Engineer: What is the target here?

Analyst: It is Avd, a protein of a diversity-generating retroelement, from Planctomycetota; the stretch used may be one domain of it. Such elements use reverse transcription to vary the sequence of particular genes.
Target sequence: MMAEELKVIADFYDFMLWMIKHTEKFPRHHRYSLGLAIENRLQSILGLLLRAKYTRDKAPILSEANMELEALRFQIRLAKDLKVLPVKSHGHAAGLMQSIGSQIGGWAKRKA

Engineer: And the site?

Analyst: It is mostly helical. Nonpolar target residues such as Met16, Leu46 and Leu50 sit among charged ones: Glu24 and Glu39 are negative, while Arg28, Arg51 and Lys53 are positive. Tyr32 and Tyr54 add aromatic surface, and Thr55 and Arg56 lie in a loop.

Engineer: The binder is a 64-residue minibinder, with two helices facing that site.
Starting binder: MSEKSRTITRIYRWFGNLKRNFLKQVAKEEDPEEGRKAATEYLKILEKLMIRKINRALEEEEEE

In silico complex, binder last:
Amino acid sequence: MMAEELKVIADFYDFMLWMIKHTEKFPRHHRYSLGLAIENRLQSILGLLLRAKYTRDKAPILSEANMELEALRFQIRLAKDLKVLPVKSHGHAAGLMQSIGSQIGGWAKRKA
Amino acid sequence: MSEKSRTITRIYRWFGNLKRNFLKQVAKEEDPEEGRKAATEYLKILEKLMIRKINRALEEEEEE
Repeated sequence: MMAEELKVIADFYDFMLWMIKHTEKFPRHHRYSLGLAIENRLQSILGLLLRAKYTRDKAPILSEANMELEALRFQIRLAKDLKVLPVKSHGHAAGLMQSIGSQIGGWAKRKA
Repeated sequence: MSEKSRTITRIYRWFGNLKRNFLKQVAKEEDPEEGRKAATEYLKILEKLMIRKINRALEEEEEE
């Protein structure tokens, strides 16, 4: 896999760190519920992307990563709707997730 | 057990579960060397995040 797989993993790692800095600031009653759920989802996606890097038949793994990313979008939107993530931060996260999703889609269409 | 101790125990348990689940998945990999490479990268990232979580938990508990 070429520079595209390295880019999506690097972009996701940066996004994950950025998002964790936000969940750490959630009020206590959301930090260990919604915040933890978001962090679990971030870890799941990271694991899937790293597995895809080292697996020949990547399509099922990347399909799962895409479904997990969609679930993450809803969780982050919920954080905005509950007013524990600022609207501006949600907008930034949505843009990053769209870019990551497009890269996963492009990666999934490539052949070994 | 103190709140600090409970929080740190939860962090260790959480990261232990993440590690176990990932290693289970890579153990299904047909090529063990590729599974080792995936595990090595993932575990490096996981360790950094665990340490970050422990440090943040210690900071929160200092305020009590």

Analyst: One caution covers everything below: the structures and the binding results are all computed, and none has been measured. Each round is judged against the incumbent, the best design so far.

Engineer: The first round makes two edits in helix 1: isoleucine in place of Phe22, which packs against the target's Gly47 and Arg51, and isoleucine in place of Gln25, which also lies on Arg51. What happens?

Analyst: Predicted affinity is much lower, so the incumbent stays. Ile22 has no lasting contact with the target, while Ile25 still rests on Arg51. A likely reason is the loss of the broad aromatic ring at 22, though the paired edits can't be separated.

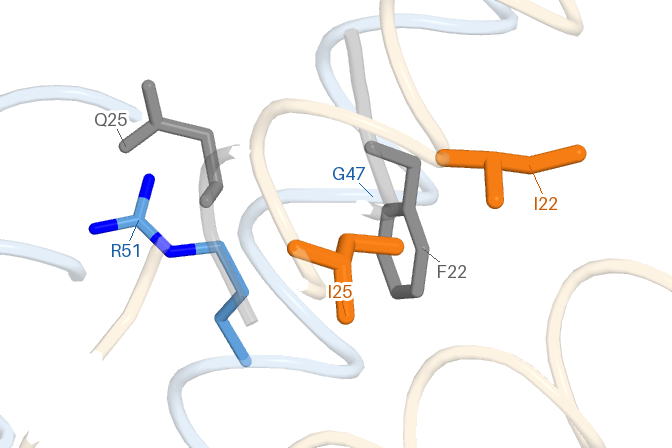
Isoleucine in place of the binder's Phe22 and Gln25, near target Gly47 and Arg51, with old side chains in gray, new ones in orange and target residues in blue. Dashes in these pictures mark polar contacts in a single prediction; the text counts only contacts that most of the models share.

Engineer: Next, a single edit in helix 2: tryptophan in place of Ile45, which packs on the target's Tyr13 and Leu46.

Analyst: This edit is predicted to be strongly deleterious, and it is dropped. The model finds no placement it trusts, so new contacts can't be read. Tryptophan is far bulkier than isoleucine, and perhaps there is no room for it.

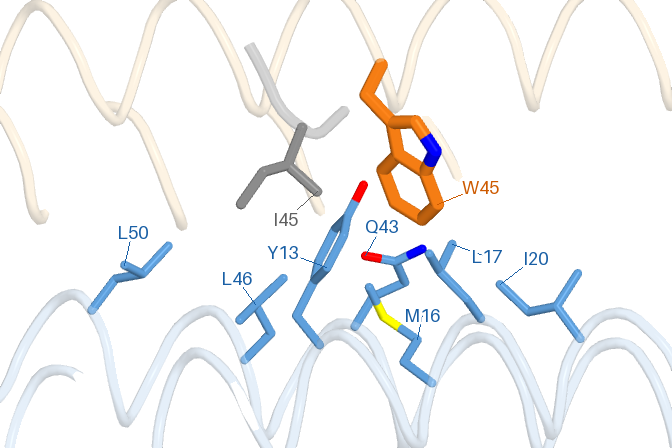
Tryptophan in place of the binder's Ile45, with target residues including Tyr13, Leu46 and Leu50.

Engineer: Back to helix 1, with phenylalanine in place of Leu18. The leucine packs on the target's Gln43.

Analyst: The edited design scores far below the incumbent, which is kept. Again the pose is too uncertain to interpret. The larger ring may crowd this spot, but that is only an inference.

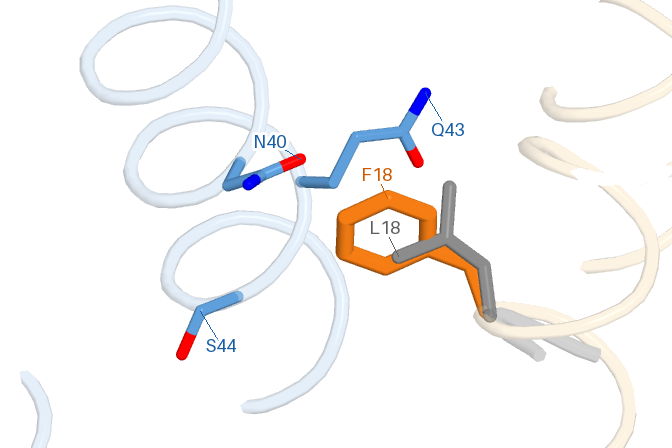
Phenylalanine in place of the binder's Leu18, near target Asn40, Gln43 and Ser44.

Engineer: Now leucine in place of Phe22, on its own. The phenylalanine still covers Gly47 and Arg51 of the target.

Analyst: It is much less likely to bind, by the model, and the incumbent is unchanged. No reliable pose emerges. Since leucine is also nonpolar, the result suggests that the aromatic ring matters here, not just greasiness.

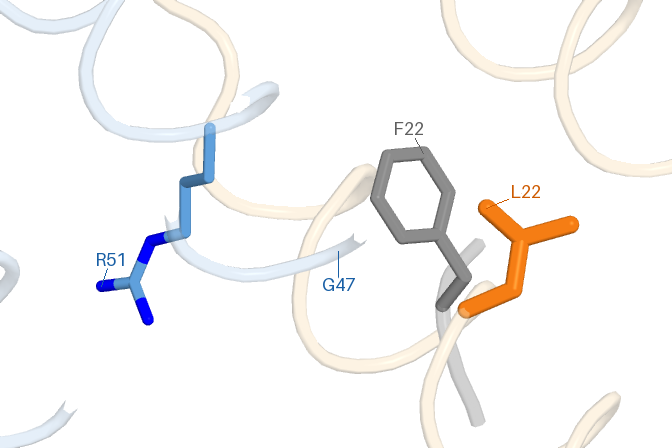
Leucine in place of the binder's Phe22, near target Gly47 and Arg51.

Engineer: The next edit is in the loop between the helices: methionine in place of Glu30, which has no lasting contact with the target.

Analyst: Predicted affinity is higher, and methionine at 30 is carried forward in a new incumbent. Met30 now packs on the target's Arg51 and Tyr54, though Gln25 lets go of Arg51. A nonpolar side chain probably suits the face of Tyr54 better than a charged one does.

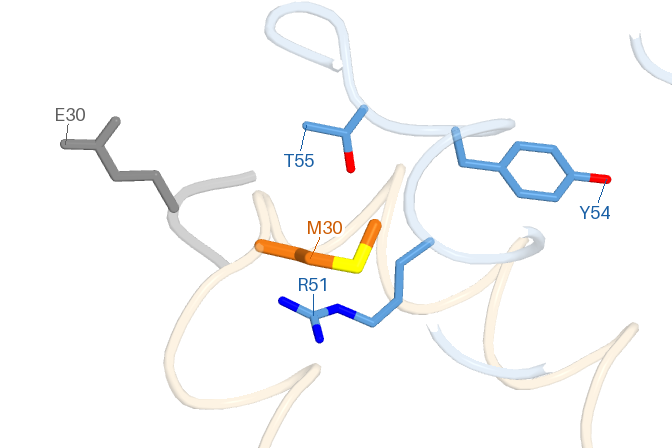
Methionine in place of the binder's Glu30, near target Arg51, Tyr54 and Thr55.

Engineer: From that incumbent, aspartate replaces Glu29, which forms a salt bridge with the target's Arg51. Alongside it comes alanine in place of Arg56, which packs on the target's Glu24 and pairs with its charge.

Analyst: The pair is predicted to be about neutral, so the incumbent stays. Asp29 keeps the salt bridge to Arg51, as its matching charge would allow. Ala56 touches nothing steadily, which hints that the Arg56 salt bridge contributes little, unless the other edit offsets its loss.

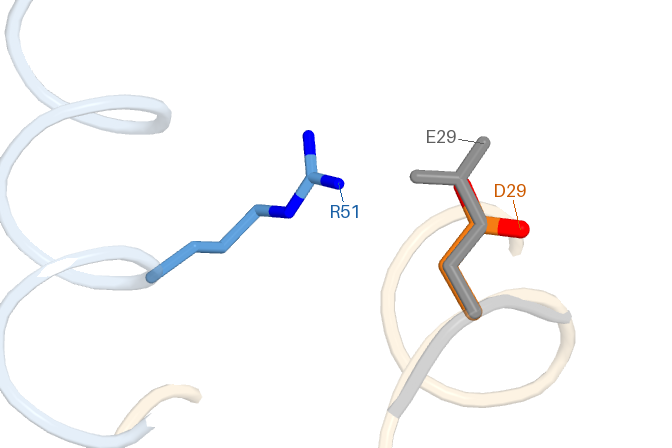
Aspartate in place of the binder's Glu29, near target Arg51.

Engineer: Alanine in place of Arg56 returns, this time with phenylalanine in place of Leu18. The old residues touch Glu24 and Gln43 of the target, respectively.

Analyst: The complex is predicted to be strongly destabilized, and neither edit is kept. Phe18 reaches the target's Met16 as well as Gln43, yet Trp14 loses its packing on Leu36, and Arg52 its salt bridge with Glu24. Phenylalanine at 18 has already failed alone in the model, so its bulk is a plausible part of the trouble.

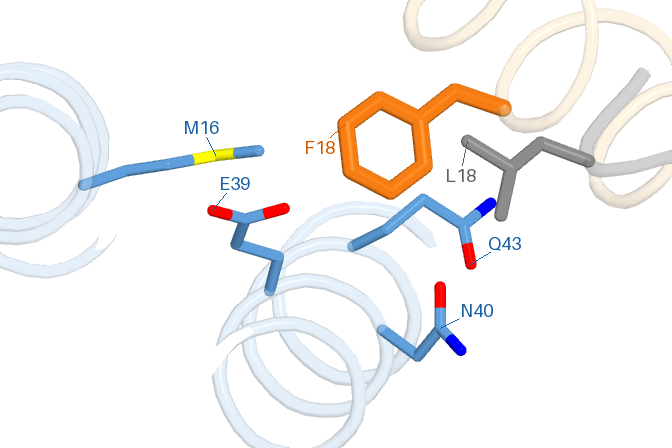
Phenylalanine in place of the binder's Leu18, near target Met16, Glu39, Asn40 and Gln43.

Engineer: Two edits in helix 2 follow. Arginine replaces Glu41, which packs on the target's Leu50 and Lys53, forms a salt bridge with Lys53 and hydrogen-bonds to Tyr54. Leucine replaces Arg56, still paired with Glu24.

Analyst: This version scores below the incumbent, which remains in place. Arg41 now sits close to the target's Lys53, positive beside positive, a likely cost. Leu56 packs on Ile20, Lys21 and Glu24, but Arg52 loses its salt bridge with Glu24. How much each edit contributes is unresolved.

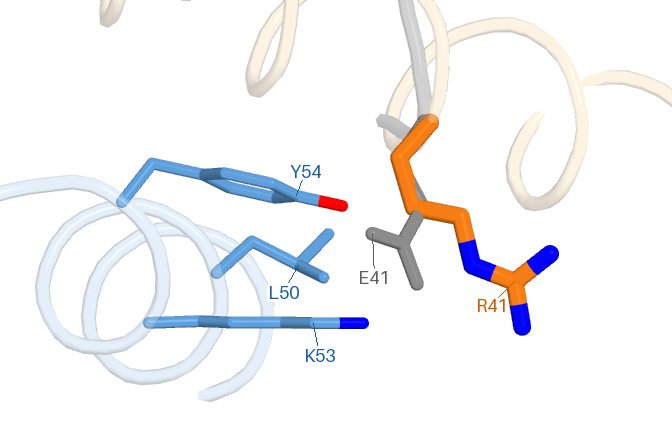
Arginine in place of the binder's Glu41, near target Leu50, Lys53 and Tyr54.

Engineer: What about alanine in place of Glu34, which packs on the target's Tyr54, together with glutamate in place of Lys53? That lysine forms salt bridges with Glu24 and Glu39 of the target.

Analyst: Predicted affinity is far lower, so both edits are discarded. Ala34 still touches Tyr54, but Glu53 puts a negative charge near the target's Glu39. That charge reversal offers a reasonable explanation, although the edits are not tested apart.

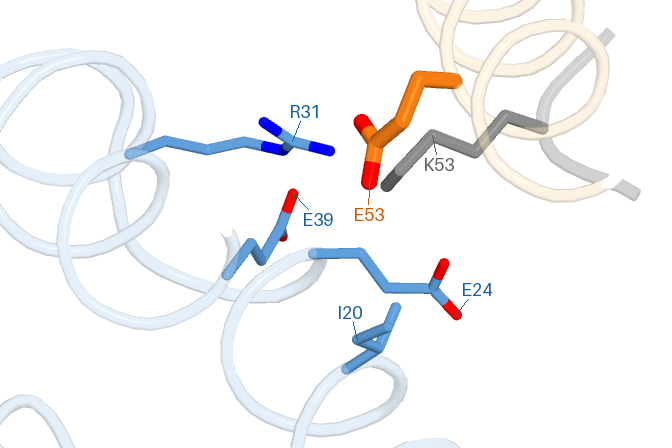
Glutamate in place of the binder's Lys53, near target Ile20, Glu24, Arg31 and Glu39.

Engineer: The following round puts leucine in place of Lys37, which packs on the target's Tyr54, and lysine in place of Arg56, which packs on Glu24 and forms a salt bridge with it.

Analyst: Together they are predicted to be beneficial, and both join the incumbent. Leu37 stays on Tyr54; Lys56 still packs on Glu24, without a steady salt bridge. Arg10 also gains contact with the target's Tyr32. Leucine may suit the aromatic Tyr54 better than a charged lysine, but the gain belongs to the pair.

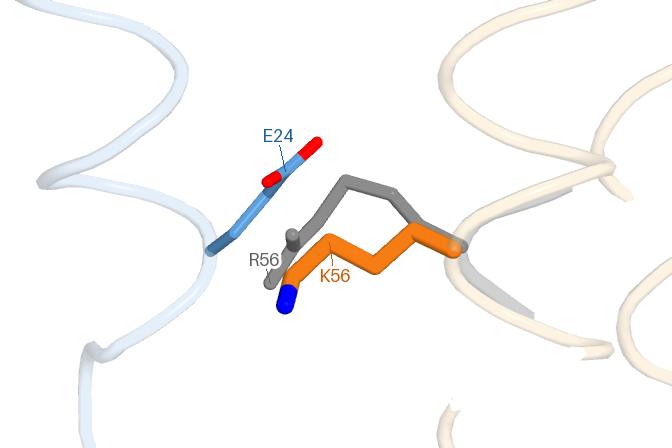
Lysine in place of the binder's Arg56, near target Glu24.

Engineer: Next come leucine in place of Glu34, which packs on the target's Tyr54 and has a salt bridge with its Arg56, and valine in place of Leu49, which packs on Met16.

Analyst: By the model, this design is less likely to bind, and the incumbent holds. Leu34 keeps Tyr54 but cannot form the salt bridge. Val49 shifts from Met16 to the target's Ile20, and Lys53 loses its bridge to Glu24. Lost charge pairing may explain part of the drop; the share due to valine is unknown.

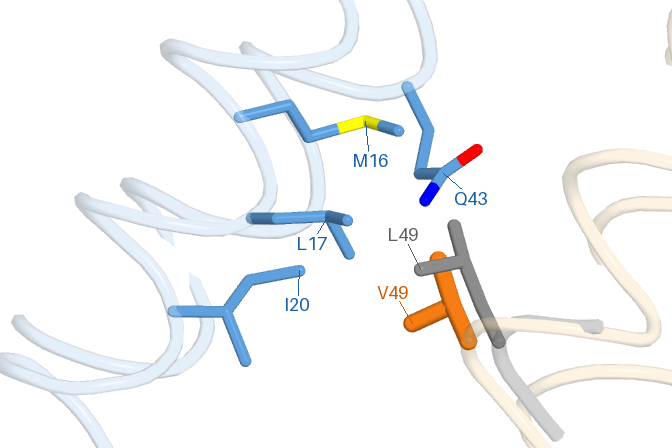
Valine in place of the binder's Leu49, near target Met16, Leu17, Ile20 and Gln43.

Engineer: Then phenylalanine in place of Tyr42, which packs on Leu46, Gly47 and Leu50 of the target, and tyrosine in place of Ile45, which packs on Tyr13 and Leu46.

Analyst: The result falls far below the incumbent, and nothing is carried forward. Phe42 keeps the old packing, and Tyr45 even adds Ile9 and Leu50, so the contacts alone don't account for the drop. Bulk at 45 is a suspect, given the tryptophan result, but the two edits are not separated.

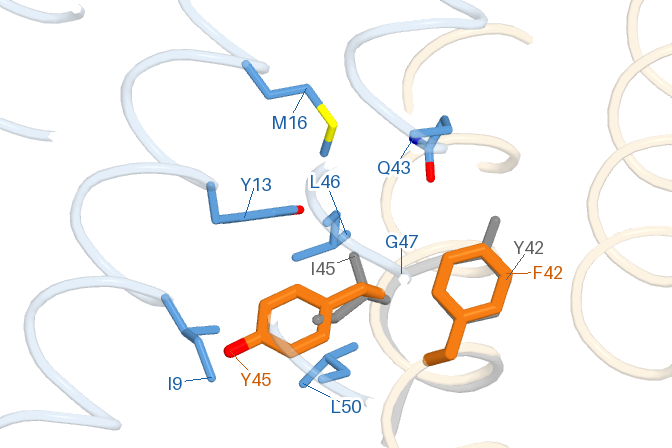
Phenylalanine in place of the binder's Tyr42 and tyrosine in place of its Ile45, with target residues including Tyr13, Leu46 and Leu50.

Engineer: Now phenylalanine in place of Trp14, which packs on the target's Leu36, Glu39, Asn40 and Gln43 and hydrogen-bonds to Asn40. With it comes aspartate in place of Glu41, which has a salt bridge with Lys53 and a hydrogen bond to Tyr54.

Analyst: The combination is predicted to stabilize the complex, and both edits enter the new incumbent. Phe14 gives up the hydrogen bond but still packs on Leu36, Glu39 and Asn40. Asp41 keeps both polar links, as its like charge permits. Ala38 gains Arg51, while Met30 loses Tyr54. Why the sum is better is not clear from these contacts.

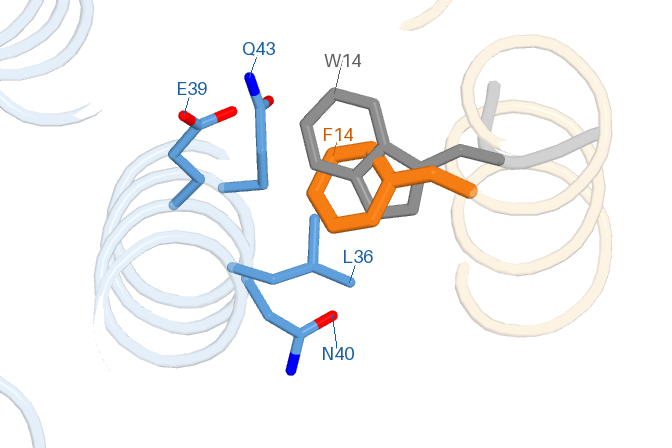
Phenylalanine in place of the binder's Trp14, near target Leu36, Glu39, Asn40 and Gln43.

Engineer: Another pair in helix 1: alanine in place of Lys4, which touches nothing steadily, and glutamine in place of Leu18, which packs on the target's Gln43.

Analyst: Predicted affinity is lower, and the incumbent is retained. Gln18 still packs on Gln43 and gains a hydrogen bond to the target's Asn40, yet that does not rescue the design. A polar side chain may be costly to bury here, though the lysine edit could also play a part.

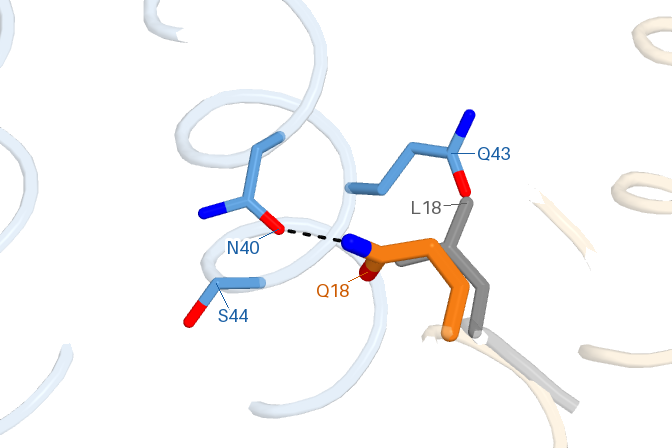
Glutamine in place of the binder's Leu18, near target Asn40, Gln43 and Ser44.

Engineer: Threonine in place of the binder's own Leu46 is next. That leucine only grazes the target's Gln43.

Analyst: This single edit is predicted to be severely deleterious, so it is rejected. Thr46 makes equally faint contact with the target's Gln43 and Leu46, and Lys56 no longer packs on Glu24. Such small changes don't explain so large a drop.

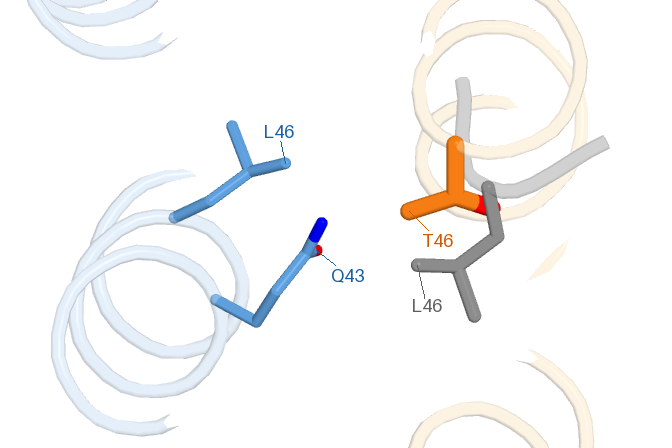
Threonine in place of the binder's Leu46, near target Gln43 and Leu46.

Engineer: And arginine in place of Tyr12, which has no lasting contact, with leucine in place of Gln25, which only brushes the target's Arg51?

Analyst: The model makes this design much less likely to bind, and the incumbent stands. Leu25 packs more firmly on Arg51, but Glu29 loses its salt bridge with that same residue and Ala38 its packing there. Losing a charge pair may hurt, though the edits are not told apart.

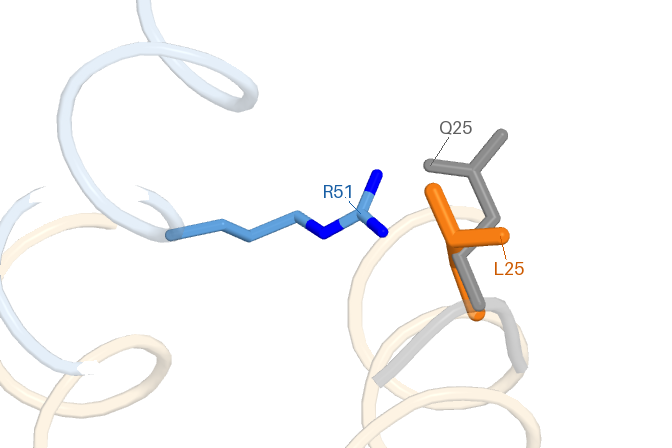
Leucine in place of the binder's Gln25, near target Arg51.

Engineer: Which design is the overall best?

Analyst: The incumbent with phenylalanine at 14, methionine at 30, leucine at 37, aspartate at 41 and lysine at 56. Its predicted affinity is far higher than the starting design's, and its modelled interface is confident. Whether it truly binds is unknown.
Final binder: MSEKSRTITRIYRFFGNLKRNFLKQVAKEMDPEEGRLAATDYLKILEKLMIRKINKALEEEEEE

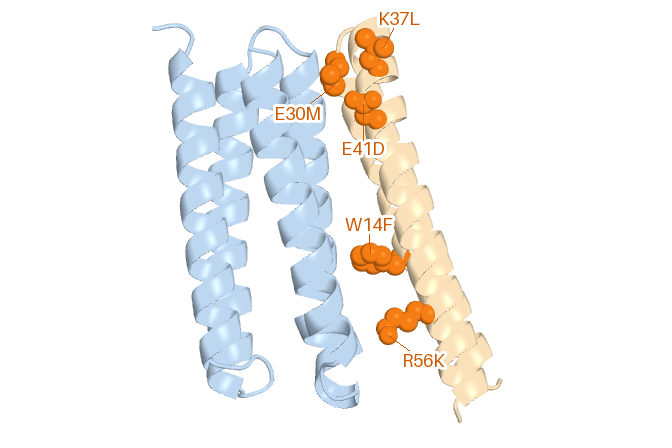
The whole final complex, with the target in pale blue, the binder in pale orange and the side chains that differ from the start as orange spheres.

Engineer: So what does this target want from a binder?

Analyst: The predictions favor a nonpolar core with charges matched around it. In helix 1, they favor phenylalanine at 22 over Gly47 and Arg51 of the target, and leucine at 18 by Gln43. An aromatic at 14 works as tryptophan or phenylalanine. In helix 2, isoleucine at 45 looks safer than a large aromatic, and tyrosine at 42 and leucine at 49 remain the choices to keep, on less certain evidence.

Engineer: And around that core?

Analyst: Methionine at 30 is favored on its own evidence; leucine at 37, near Tyr54, is favored only as part of a pair. An acid at 41 suits the target's Lys53, and one at 29 suits Arg51. Lysine at 53 suits Glu24 and Glu39. Position 56 tolerates change: its salt bridge seems dispensable.

Engineer: What should a designer avoid?

Analyst: Like charges facing each other at 41 or 53, extra bulk at 18 or 45, and trimming Phe22. Glu34 and Gln25 are best left alone, since the replacements tried there all sit in losing pairs. Keep Leu46 too, even though its contacts don't say why. Above all, an added contact is no guarantee of a better prediction.